The target is an acetyltransferase from Pseudomonadota: MMTTPIGEPSDTIHIGPATTRHFCNLRNVELASFETLRAAGAVTGDPAASSDEELQVYLDAGLLLAAFDGTESSVGYAGGYISEGWLHIGEVDVHPEWQRQGIGRRLINALLTEGRTRHLVGAMLTTDRFAPFNAPFYSSLGFQAIEGDACPVRLKEILAAEAVKGLNPLRRVAMVLVF

The starting binder is a nanobody, numbered sequentially rather than by an antibody scheme: QVQLVESGGGLVQAGGSLRLSCAASGNISSIAVIGWYRQTPGSQRELVATIDSLPSWEAGNTNYVDSVKGRFTISGDNAKNTVYLQMSSLKPEDTAVYYCNLVQLNDETRAWRFYWGQGTQVTVSS

Every structure and every effect on binding described here comes from computation, not from experiment.

Round 1. True or false: the binder mutation R113K makes the starting design, our first reference, bind less tightly?

Prediction: True, it binds less tightly. In the binder's CDR3 loop, R113 lies against target E147 and A150 and forms a salt bridge with E147. Lysine keeps the charge but cannot be placed reliably, suggesting that arginine's broad, flat tip matters too.

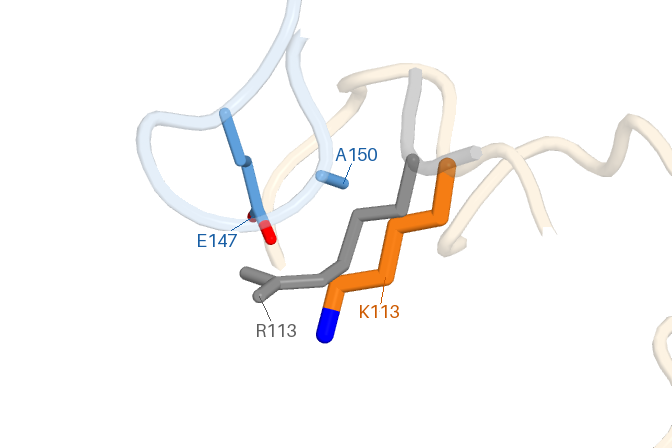
R113K, with the old side chain in gray, the new one in orange, and target E147 and A150 in blue. Here and below, any dashes link polar atoms that lie close in one sampled model; only those that persist from model to model count as bonds in the text.

Round 2. What is the net effect on binding when the reference takes on T109R?

Prediction: A large net loss. Binder T109 touches and hydrogen-bonds to target E147, whereas the arginine variant has no dependable pose. A positive charge near glutamate sounds attractive, but this spot may need a compact polar side chain.

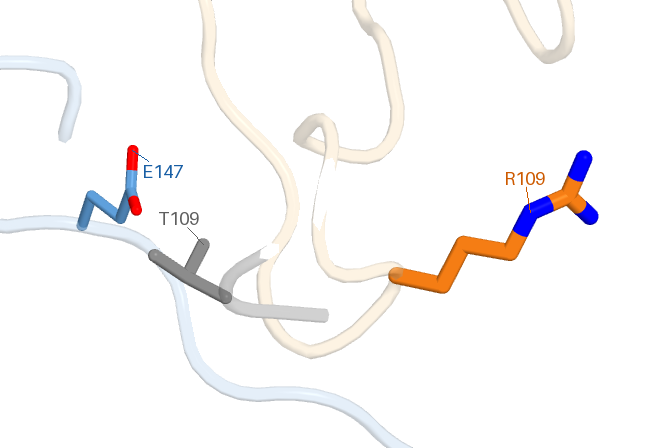
T109R overlaid on the reference pose, beside target E147.

Round 3. Which direction does binding move with N106Y+W112F+R113T?

Prediction: Sharply downward. Binder W112 rests on target Q144, V176 and V178, pairs its backbone with A145 and E147, and hydrogen-bonds to the backbone of V176. The mutations shrink that ring, remove the binder's charge at 113 and add bulk at 106. The resulting pose is uncertain, and this round cannot divide the blame.

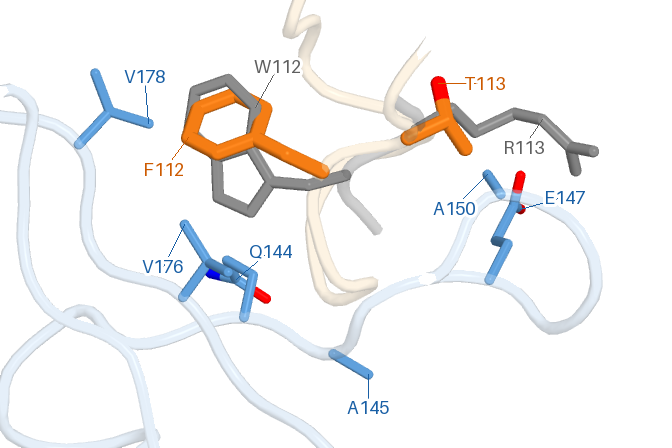
W112F+R113T overlaid on the reference pose, with target Q144, E147, A150, V176 and V178.

Round 4. How would you summarise the binding consequence of L105I+T109I+F114R?

Prediction: Greatly reduced binding. Binder F114 sits among target W86, M124, I146, P152 and V176, a hydrophobic patch that probably suits arginine poorly. The binder also loses the hydroxyl of T109 and reshapes L105, which only grazes target Q144. No clear pose emerges, and any of the three could contribute.

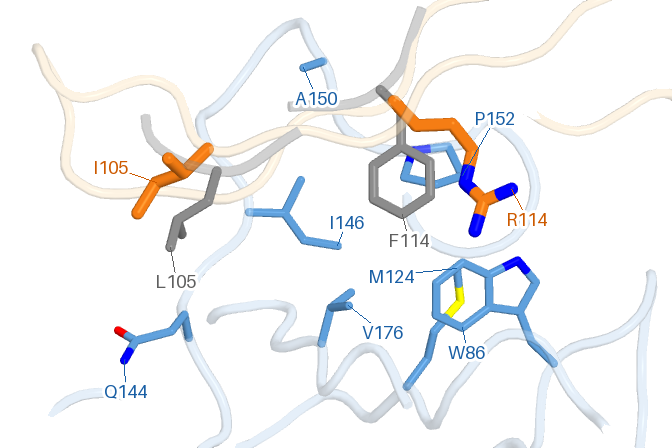
L105I+F114R overlaid on the reference pose, with target W86, M124, Q144, I146 and P152.

Round 5. True or false: the W112K variant binds less tightly than the reference?

Prediction: True, far less tightly. The variant finds no settled position. A flexible, charged lysine is presumably a poor substitute for the broad ring covering target V176 and V178.

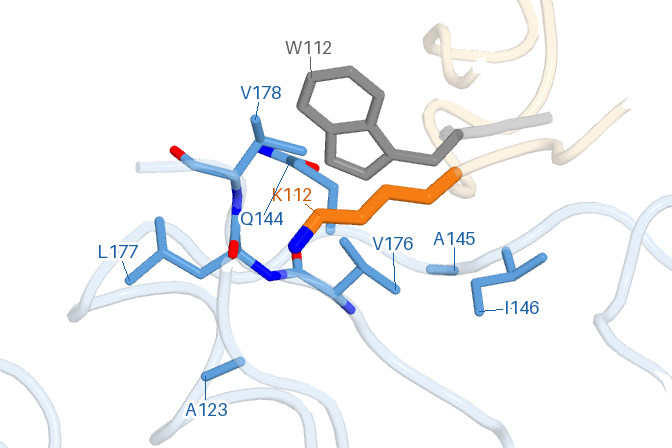
W112K overlaid on the reference pose, with target Q144, A145, V176 and V178.

Round 6. What is the net effect on binding of N106Y alone?

Prediction: A large net loss. Binder N106 only brushes target E147, yet tyrosine leaves the pose in doubt. So slight a contact does not explain the drop; perhaps asparagine helps shape the loop. This mutation could have been enough to sink round 3.

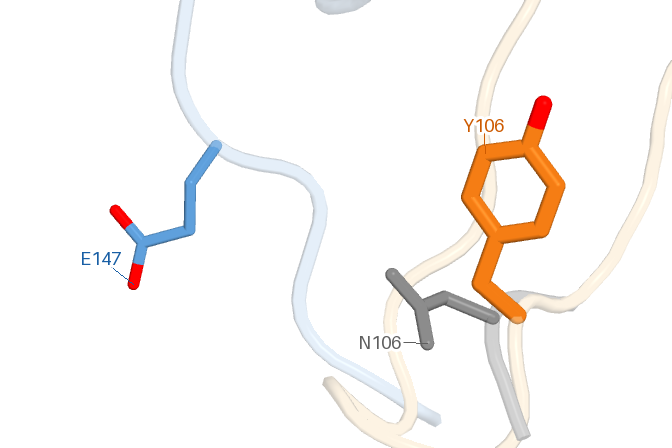
N106Y beside target E147.

Round 7. Which direction does binding move with I34L+A111Q+W112Y?

Prediction: Upward, and this variant becomes the reference. Binder Y112 keeps the packing against target Q144, V176 and V178 and the backbone pairing with A145 and E147, though the hydrogen bond to V176 goes. Binder Q111 reaches target A145 as well as E147, which alanine already touched. Position 34, in CDR1, makes no lasting contact before or after. Tyrosine appears to fit this surface, but no single mutation can claim the gain.

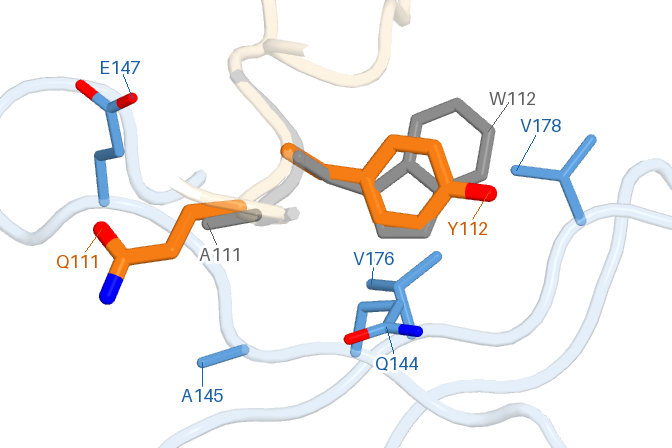
A111Q+W112Y with target Q144, A145, E147, V176 and V178.

Round 8. How would you sum up what V103G+L105H+Y112L does to binding?

Prediction: Much weaker binding. In the reference, binder V103 leans on target W86 and V178, and binder L105 on target Q144. Glycine removes the first side chain, histidine makes the second more polar, and leucine replaces the ring at 112. The variant cannot be positioned with confidence, plausibly because so much packing is disturbed at once.

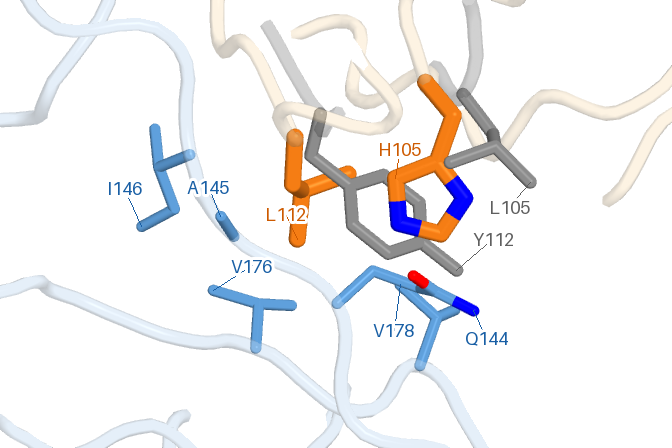
L105H+Y112L overlaid on the reference pose, with target Q144, V176 and V178.

Round 9. True or false: the L54D variant binds less tightly than the reference?

Prediction: False; it binds more tightly, and L54D is carried forward. Neither leucine nor aspartate at this CDR2 position stays in contact with the target. Elsewhere, binder Q44 gains a hydrogen bond to target S83 and packing against E84, but the contacts do not reveal how the mutation brings that about.

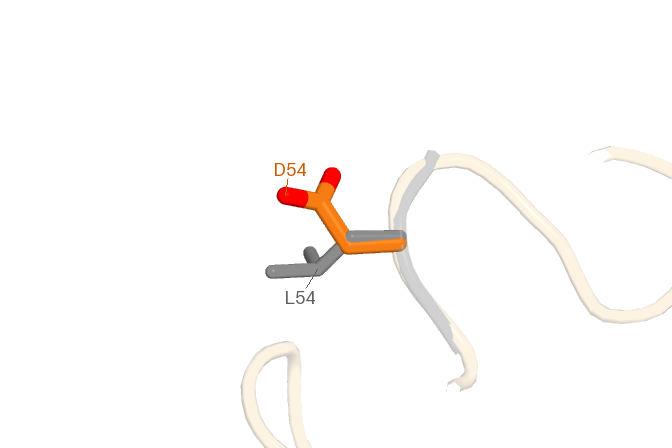
L54D, with no target residue near enough to draw.

Round 10. What is the net effect on binding when the reference takes on T50I+Y112E+F114Y?

Prediction: A heavy net loss. Binder T50 only skims target V121, while the other two positions are deeply involved in the interface. Glutamate at 112 would bring a charge to target V176 and V178, and tyrosine at 114 a hydroxyl to the hydrophobic patch around target M124. Either could be costly, but the pose is unresolved and none of the three is tested alone.

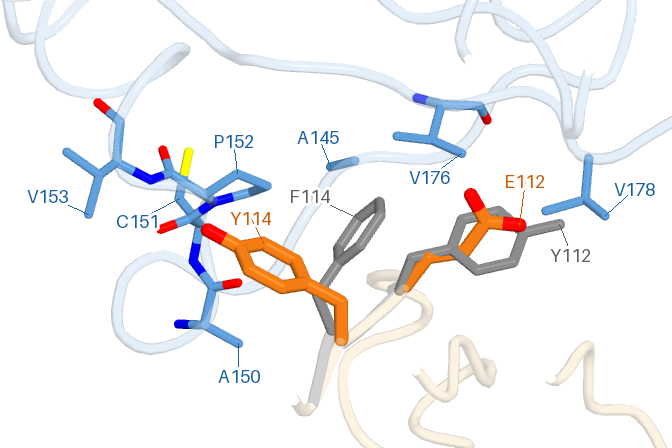
Y112E+F114Y overlaid on the reference pose, with target A145, P152, V176 and V178.

Round 11. Which direction does binding move with R113K in the present reference?

Prediction: Steeply downward. Binder R113 here forms salt bridges with both target E147 and D149, and also touches A150. Lysine keeps only the A150 contact. Arginine can donate hydrogen bonds in several directions, which probably lets it span the two acids.

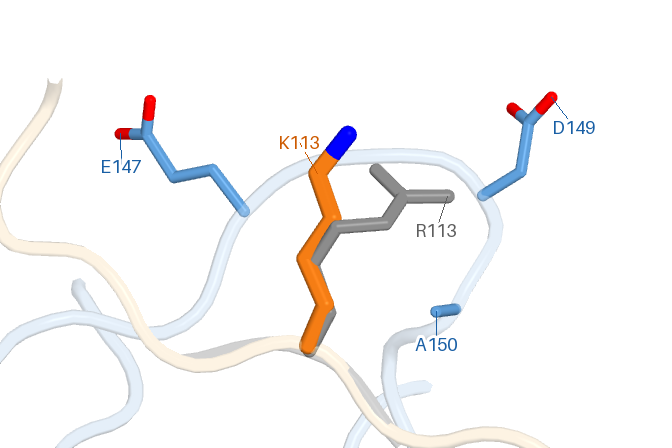
R113K with target E147, D149 and A150.

Round 12. What, in short, is the binding consequence of R113N?

Prediction: Strongly reduced binding. Asparagine is short and neutral, so it cannot replace the salt bridges to target E147 and D149, and the variant's placement is unclear. Taken with lysine, this suggests that the position needs arginine's shape and charge together.

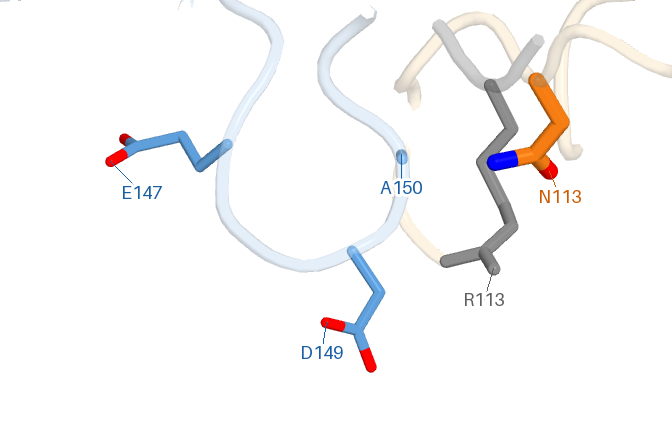
R113N with target E147, D149 and A150.

Round 13. True or false: the Y112F variant binds less tightly than the reference?

Prediction: True, by a wide margin. Phenylalanine still covers target V176 and V178 but loses Q144 and the backbone pairing with A145 and E147. Binder Q44 also lets go of target S83 and E84, and binder V103 of target V178. Only a hydroxyl has been removed, so it may help seat the loop, although no hydrogen bond from it to the target is seen.

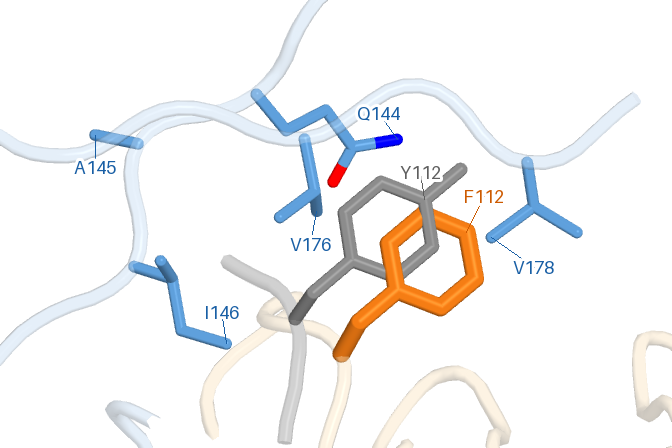
Y112F with target Q144, A145, V176 and V178.

Round 14. What is the net effect on binding of L105T+N106Y+T109E?

Prediction: A large net loss. In this reference, binder N106 and T109 both hydrogen-bond to target E147, and binder L105 meets target Q144. The variant has no trustworthy pose. Glutamate at 109 may repel target E147, though N106Y, harmful alone in the starting design, could also account for the result.

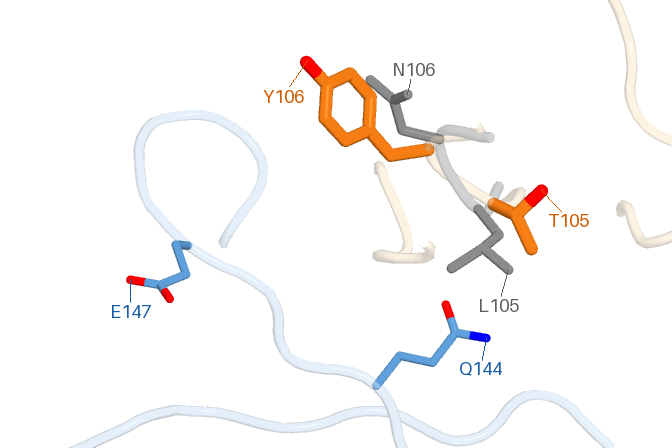
L105T+N106Y with target Q144 and E147.

Round 15. Which direction does binding move with D52R?

Prediction: Upward, making this the new reference. Binder D52, in CDR2, has no persistent target contact, whereas arginine hydrogen-bonds to the backbone of target L120 and F179. Its length and donor groups probably let it reach oxygens that aspartate cannot use. Binder V33 takes over from L47 against target V121, while binder Q44 gives up target S83 and E84.

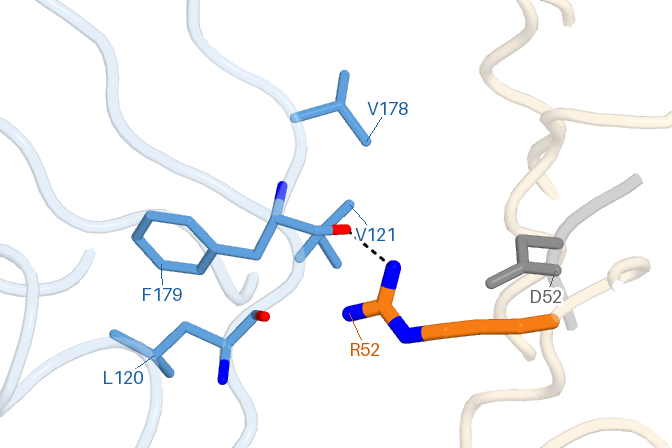
D52R with target L120, V121, V178 and F179.

The best design overall carries I34L+D52R+L54D+A111Q+W112Y. Its interface is modelled with confidence, and it is predicted to bind far better than the start.

Its sequence is: QVQLVESGGGLVQAGGSLRLSCAASGNISSIAVLGWYRQTPGSQRELVATIRSDPSWEAGNTNYVDSVKGRFTISGDNAKNTVYLQMSSLKPEDTAVYYCNLVQLNDETRQYRFYWGQGTQVTVSS

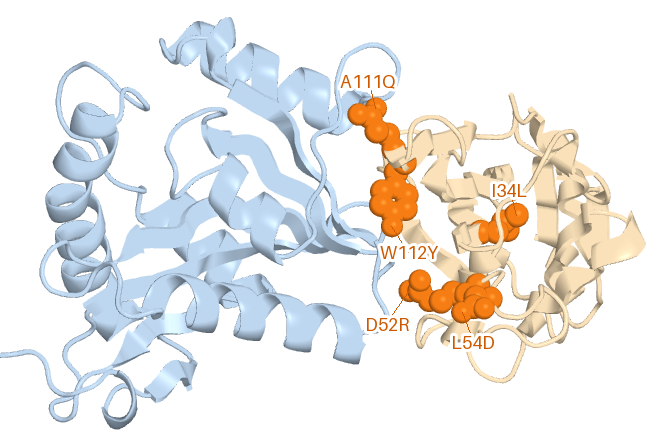
The final complex, with the target in pale blue, the binder in pale orange and the mutated side chains as orange spheres.

So what does this target want from a binder? The predictions favor a hydrophobic core in CDR3: binder F114 against target W86, M124, I146 and P152, binder V103 against target W86 and V178, and binder Y112 across target Q144, V176 and V178. Position 112 seems to need an aromatic ring bearing a polar group, since tryptophan and tyrosine serve while phenylalanine and lysine do not. Arginine is preferred at binder 113, although its earlier salt bridges are not evident in the final model, where it rests on target A150.

Around that core, the predictions favor arginine at binder 52 to reach the target backbone, and aspartate over leucine at 54, for reasons the contacts leave open. The framework contributes too, with Y37 and R45 engaging target E84, L47 meeting target G85, and N63 bonding to target H119, though none of these is varied. In the binder, the predictions argue against tyrosine at 106, arginine at 109, and lysine or asparagine at 113. Replacing V103 or F114 also looks risky, but that evidence comes only from combined mutations.